Engineer: The target is a putative carbohydrate-binding module of glycosyl hydrolase family 98, from a Micrococcaceae protein.

Target sequence: MSEFFQPGDYWAENRYDVADENSISGISREIRDCGSGYGGPARLELRLANNFDKLSFKAGQANQSESSRDTLVVRVVGNGNQIDIQRIPFNKVQGFDLEVADVNALEVEFYLDDEVTECGNSGTSTAVIWDVELQ

Starting minibinder, 88 residues: SAEARVERGLAVLERVLREHGLPPVPESMTDEDYDDRGYRFEAAGAEVAAAFRSDRDGDVSFRVALPFPVSALSDLLSEIAAAVRAAQ

Predicted structure:
Amino acid sequence: MSEFFQPGDYWAENRYDVADENSISGISREIRDCGSGYGGPARLELRLANNFDKLSFKAGQANQSESSRDTLVVRVVGNGNQIDIQRIPFNKVQGFDLEVADVNALEVEFYLDDEVTECGNSGTSTAVIWDVELQ
Amino acid sequence: SAEARVERGLAVLERVLREHGLPPVPESMTDEDYDDRGYRFEAAGAEVAAAFRSDRDGDVSFRVALPFPVSALSDLLSEIAAAVRAAQ
């Protein structure tokens, strides 16, 4: 059996429903592992170049995720140091409001919480991020 | 004054956007707490809104709204932020 046509861990731009919020304009990615595998967790990068003081955004699990029993971990890293980490259950919109003064390189990591999910045996969570604002 | 800083920032923002071939669309919002004045534009496939917010205390902040973190925008956003900061 060949696996060379497996879906990649790509971000898709669309409109999503998260908890009670509908038609959210954002991007999503299917998250199926706990971030300890080869290649590490799914991530998004933004170079802030020390030009901004605050970062805000929202994240959650799309209502049509394959699994509704997983907890999504969103971990924010600035200049290699953790700024924040949130564990987001299904049916929750999580807001982030972060101080990023002196942050040059920003990463946002997405993976499943291994205290809730048997990694490799669960369905997927469709992570969504939206409403990104820099100040 | 706060109004003068907003007007200088808006002029710089519009100039940088036009120099990059990014047609800016004026966008303003006022509520009981603050007044936002700025532009909406599309870059690297994303709709971006950049605005100056003035509050009732006369504080002015520069804010950029993105649909999602887009690494392709990093250089443009840095150029805009640096130019705006220099005009303040």

How does the binder sit?

Analyst: Its fourth strand pairs with the target's backbone at Val132 and Leu134. The following loop lays Phe68 and Pro69 against the target, and its second helix runs past target Arg47, Asn51 and Phe52. All structures and binding changes here come from a model's assessment of each interface, not from measurement.

Engineer: What about binder changes A44D, F68A and S74L? Ala44 has no steady contact, Phe68 rests on target Glu13 and Ile27, and Ser74 hydrogen-bonds to target Arg47's backbone.

Analyst: This mutant is predicted to impair binding severely, with no reliable placement. Losing both a ring and a hydroxyl may be responsible.

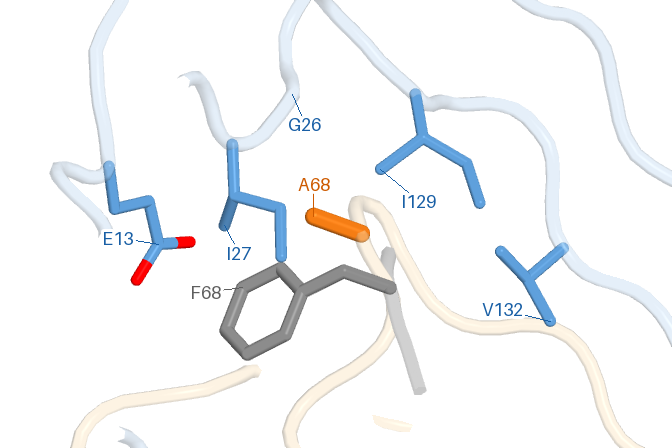
F68A near target Glu13 and Ile27, with the old side chain gray, the new orange and target residues blue. Throughout, dashed lines are the polar contacts of just the one model drawn; some don't hold up in repeat predictions, and the text doesn't count them.

Engineer: And F68L with A82E? Phe68 lies on that same patch, while Ala82 grazes target Asn51.

Analyst: The pair is predicted to be very damaging, leaving the pose uncertain. Leucine may substitute poorly for a flat ring, though A82E could contribute.

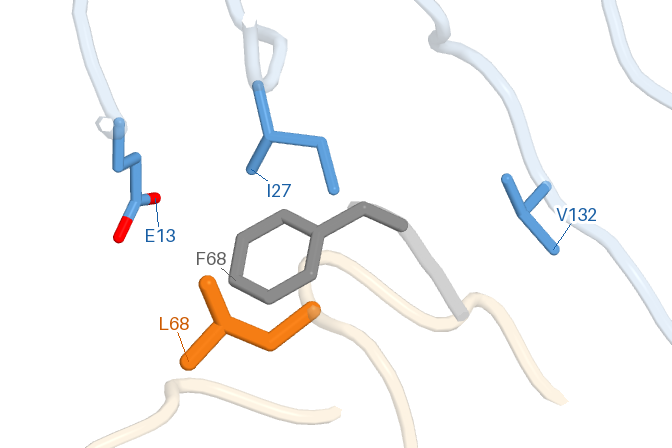
F68L beside target Glu13, Ile27 and Val132.

Engineer: How about V64R and F68Y? Val64 pairs with target Leu134's backbone, and Phe68 meets target Ile27.

Analyst: They are predicted to impair binding greatly, and no dependable pose emerges. Tyrosine keeps the ring, so I suspect the long, charged arginine in the pairing strand.

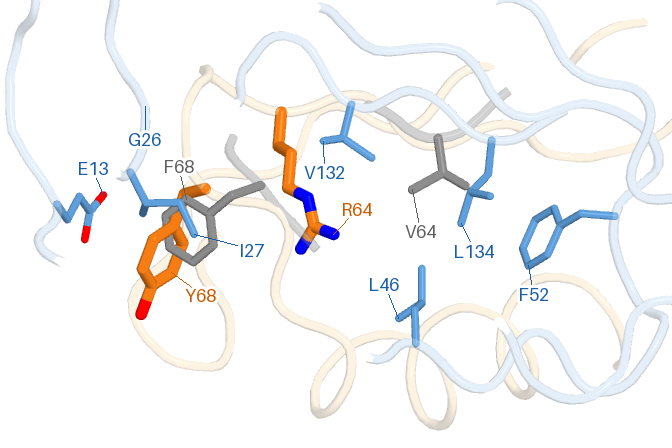
V64R and F68Y, overlaid on the earlier pose, near target Ile27, Phe52 and Leu134.

Engineer: What of F62Y, P67Y and S78R? The originals lightly touch the target around Leu134, Trp130 and Ala49, respectively.

Analyst: This set is predicted to be highly damaging. Without a trustworthy pose, I can only suggest that bulkier residues crowd the interface or that the loop needs proline's rigidity.

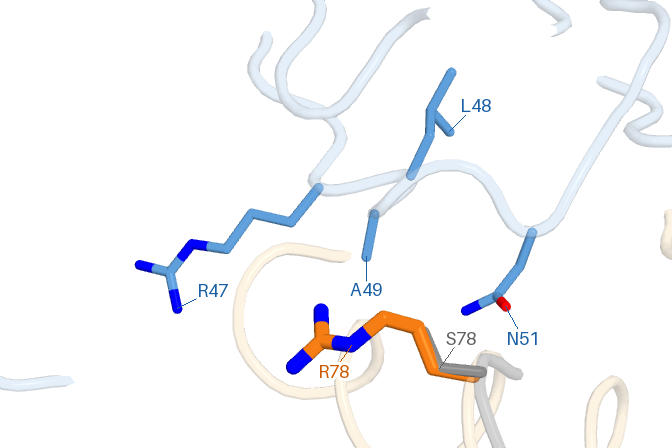
S78R near target Arg47, Leu48, Ala49 and Asn51.

Engineer: And V70S, S71E and A82R? The old residues brush target Leu46, Glu45 and Asn51, respectively.

Analyst: Together they are predicted to improve binding, and this mutant becomes the reference for further changes. Ser70 and Glu71 form backbone hydrogen bonds with target Glu45, and Glu71 makes a salt bridge with target Arg47. Those gains plausibly outweigh Glu71's proximity to the negative Glu45 and Phe68's lost contact with target Glu13. Arg82 makes little contact.

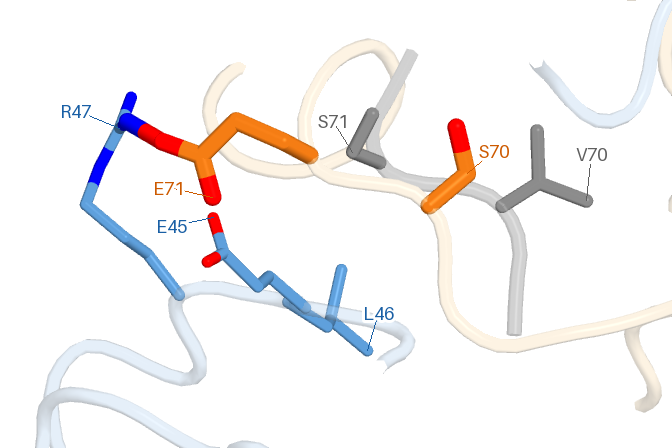
S71E and V70S beside target Glu45, Leu46 and Arg47.

Engineer: What happens with E71S and S74D? Glu71 and Ser74 both engage target Arg47.

Analyst: The changes are predicted to impair binding sharply. Asp74 keeps the hydrogen bond to Arg47's backbone, but Ser71 only skims target Glu45, and the salt bridges from binder positions 71 and 75 to Arg47 vanish, a likely cause.

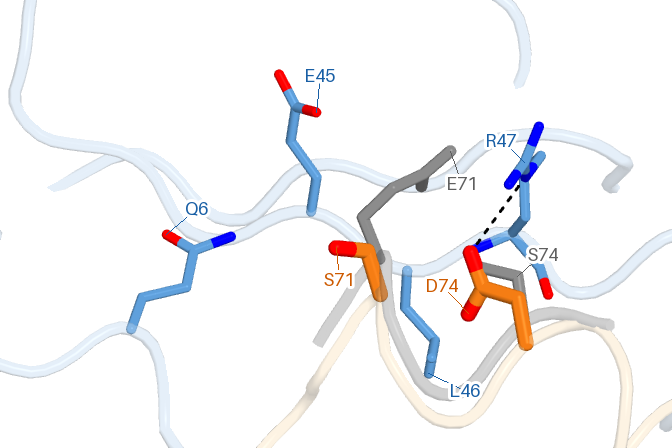
S74D and E71S near target Glu45, Leu46 and Arg47.

Engineer: And F68R with S78Y? In the reference, Phe68 contacts target Pro7 and Ile27, and Ser78 hydrogen-bonds to target Asn51.

Analyst: That combination is predicted to be severely damaging, with no convincing pose. A charge may suit those nonpolar partners poorly, and tyrosine may not fit serine's space.

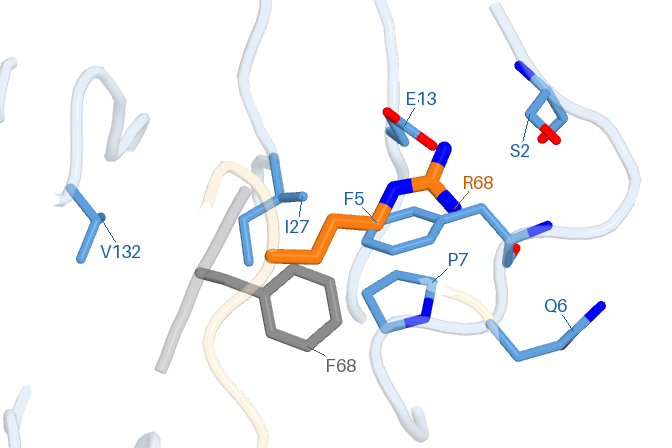
F68R, overlaid on the earlier pose, near target Pro7, Glu13 and Ile27.

Engineer: What about A65E, S70A and L77D? Ala65 grazes target Val132 and Glu133, Ser70 bonds to target Glu45's backbone, and Leu77 leans on target Phe52.

Analyst: These are predicted to impair binding heavily, and placement becomes unreliable. Aspartate probably spoils a hydrophobic contact, while Glu65 might repel target Glu133.

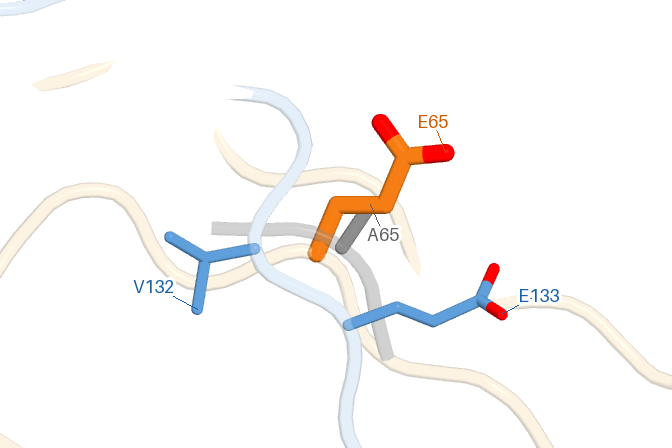
A65E, overlaid on the earlier pose, beside target Val132 and Glu133.

Engineer: How do A65R and F68Y fare? Ala65 lies near target Glu133, and Phe68 against target Pro7 and Ile27.

Analyst: They are predicted to be advantageous, and both enter the reference. Tyr68 keeps the ring's partners and Arg65 hardly touches the target, so the contacts don't explain the gain, though positive charge may suit the nearby Glu133. This also points toward V64R as the trouble in the earlier tyrosine mutant.

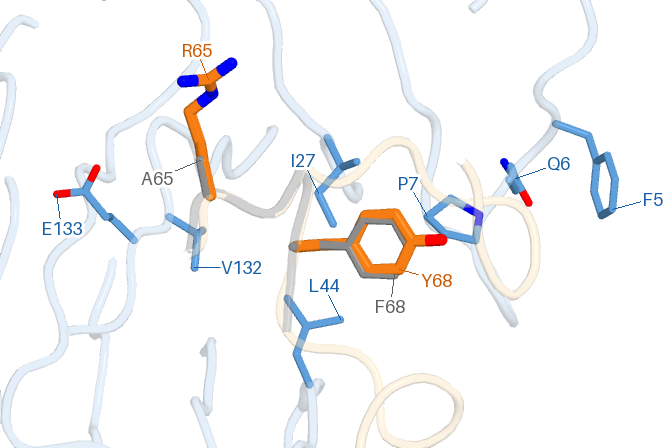
F68Y and A65R near target Pro7, Ile27, Val132 and Glu133.

Engineer: And L66F, Y68S and S78F? Leu66 pairs with and rests against target Val132, Tyr68 covers target Pro7 and Ile27, and Ser78 bonds to target Asn51.

Analyst: The mutant is predicted to be very damaging and has no credible pose. Serine removes the loop's ring, and the phenylalanines may overfill their sites, but the effects can't be separated.

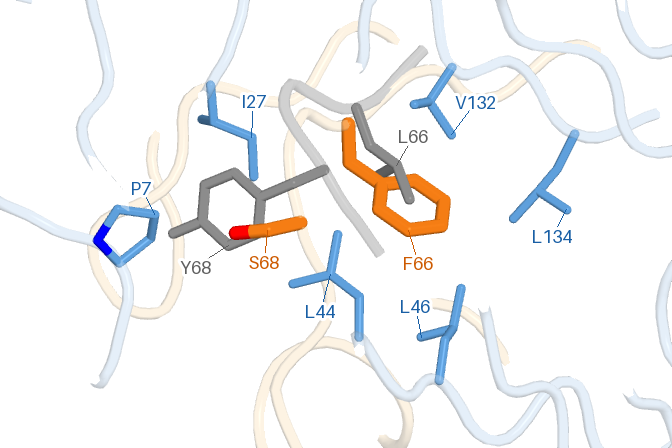
Y68S and L66F, overlaid on the earlier pose, near target Pro7, Ile27 and Val132.

Engineer: What of D33E, A46V and Q88M? None of the originals touches the target consistently.

Analyst: The trio is predicted to improve binding and joins the reference. The new residues also lack steady contacts, so the effect seems indirect. Pro67 gains a backbone hydrogen bond with target Asp131, and Tyr68 reaches target Glu13 and Gly26. Meanwhile Val64 leaves target Phe52, and the backbone pairing with target Glu45 is lost.

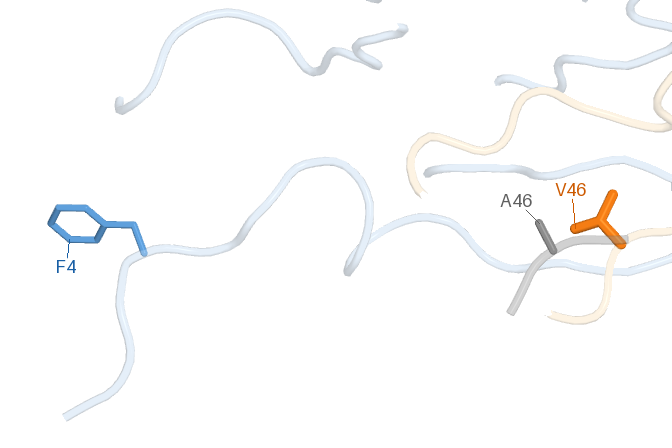
A46V near target Phe4.

Engineer: And F62D, D75Q and R82S? Asp75 forms a salt bridge with target Arg47, while Phe62 brushes target Leu134 and Gln135, and Arg82 target Asn51.

Analyst: They are predicted to impair binding greatly. Gln75 still touches Arg47 but cannot pair charges with it, and Pro67 loses its bond to target Asp131. Asp62 and Ser82 remain marginal contacts. The missing bridge is a plausible cause, although Asp62 could also unsettle the binder's fold.

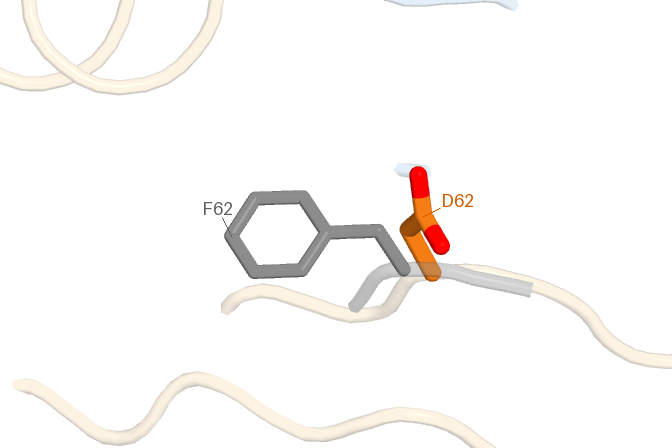
F62D, with no target residue close enough to draw.

Engineer: How about F62M, S74R and A81L? Phe62 skims the target, Ser74 bonds to target Arg47's backbone, and Ala81 sits against target Asn51 and Phe52.

Analyst: This set is predicted to be highly damaging. The binder shifts, Arg74 finds no steady partner, and Glu71 loses target Glu45. Met62 and Leu81 keep their predecessors' contacts, so I suspect arginine is too long for serine's site.

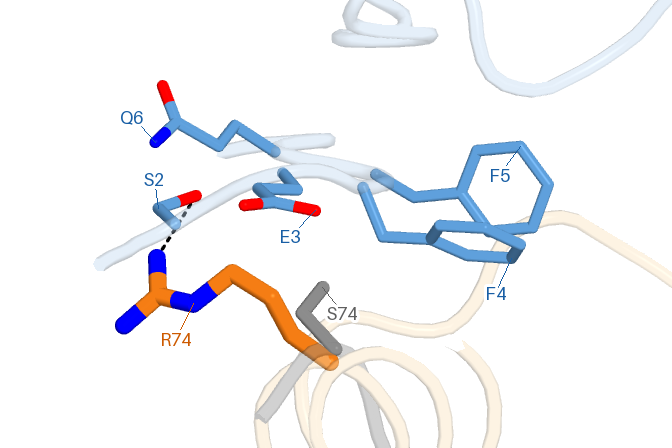
S74R near target Glu3, Phe4 and Phe5, with the old binder overlaid on the new pose.

Engineer: And S61Q, F62Y and V64I? Ser61 and Phe62 graze target Gln135, and Val64 pairs with target Leu134.

Analyst: These are predicted to impair binding, plainly but not drastically. Gln61 hydrogen-bonds to target Gln135, Ile64 keeps its pairing and adds target Phe52, and Tyr62 stays peripheral. However, binder Arg63 loses its bond to Gln135, so Gln61 may be displacing a more useful partner.

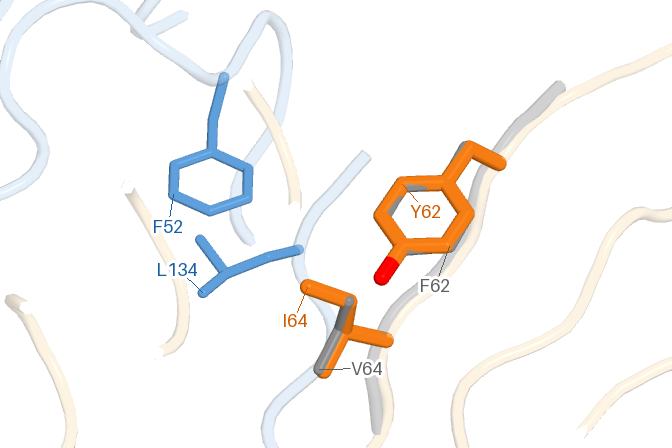
V64I and F62Y beside target Phe52 and Leu134.

Engineer: What about R63K, Y68N and S74R? Arg63 engages target Glu133 and Gln135, Tyr68 covers target Glu13, Gly26 and Ile27, and Ser74 bonds to target Arg47.

Analyst: The combination is predicted to be severely damaging, with no reliable pose. It disturbs strand, loop and helix together; ring loss and bulk at position 74 are again suspects.

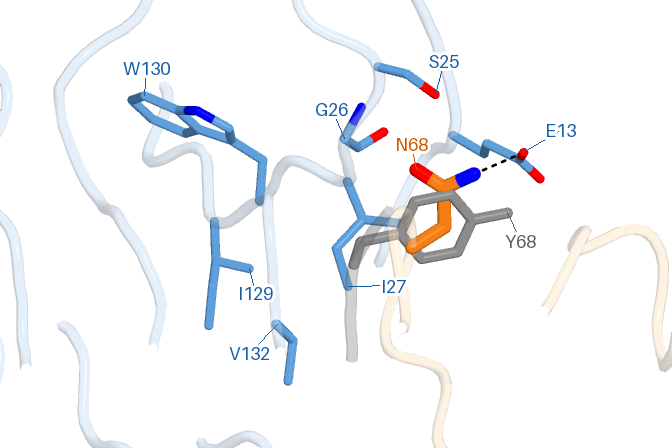
Y68N near target Glu13, Gly26 and Ile27.

Engineer: And R63V, S70R and D75V? Arg63 and Asp75 form salt bridges with target Glu133 and Arg47, respectively, and Ser70 brushes target Leu46.

Analyst: This mutant is predicted to impair binding sharply. The valines touch the same partners without pairing charges, Arg70 makes only glancing contacts, and binder Arg85 loses its bridge to target Asp53. New contacts, including a bridge from binder Arg53 to target Glu133, apparently cannot compensate.

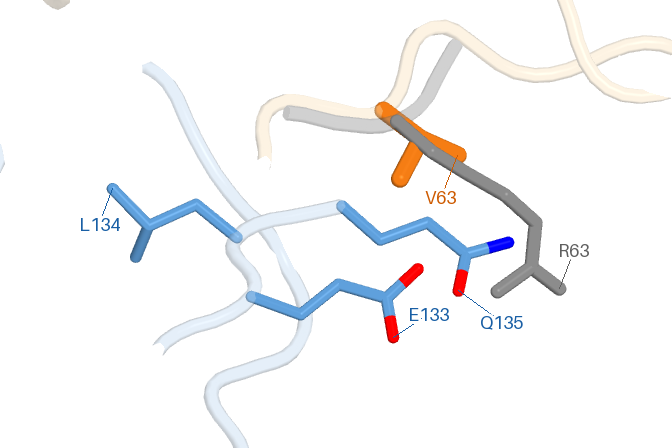
R63V beside target Glu133, Leu134 and Gln135.

Engineer: Which design comes out best?

Analyst: The reference carrying D33E, A46V, A65R, F68Y, V70S, S71E, A82R and Q88M. Together these are predicted to improve binding greatly over the start, with a confidently modelled interface.

Final sequence: SAEARVERGLAVLERVLREHGLPPVPESMTDEEYDDRGYRFEAAGVEVAAAFRSDRDGDVSFRVRLPYPSEALSDLLSEIARAVRAAM

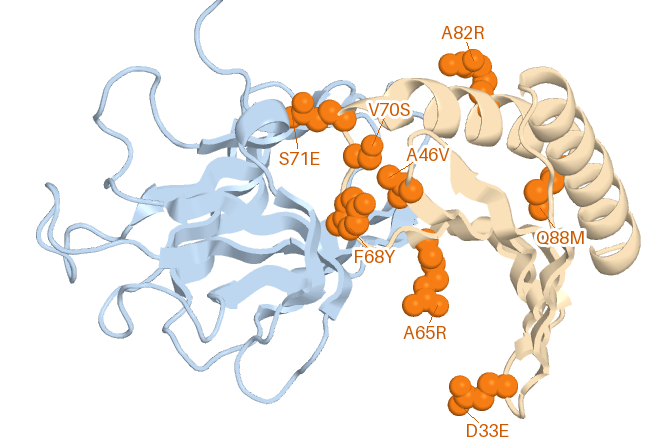
The final complex, with the target pale blue, the binder pale orange and changed side chains as orange spheres.

Engineer: What does this target want from a binder?

Analyst: The predictions favor a strand whose Val64 and Leu66 pair with target Leu134 and Val132, with positive Arg63 and Arg65 meeting target Glu133 and Asp131. In the loop, they favor Pro67, an aromatic ring at 68 over target Ile27, and Pro69 against the target's hydrophobic Leu44, Ile129 and Val132. Along the helix, they favor acidic Glu71 and Asp75 near target Arg47, small hydrogen-bonding serines at 74 and 78, nonpolar residues at 77 and 81 near target Phe52, and Arg85 opposite target Asp53.

They disfavor removing the ring, neutralizing the salt bridges, enlarging the serines, or putting charge at binder positions 64 or 77. Since every mutant combines changes, each preference remains an inference.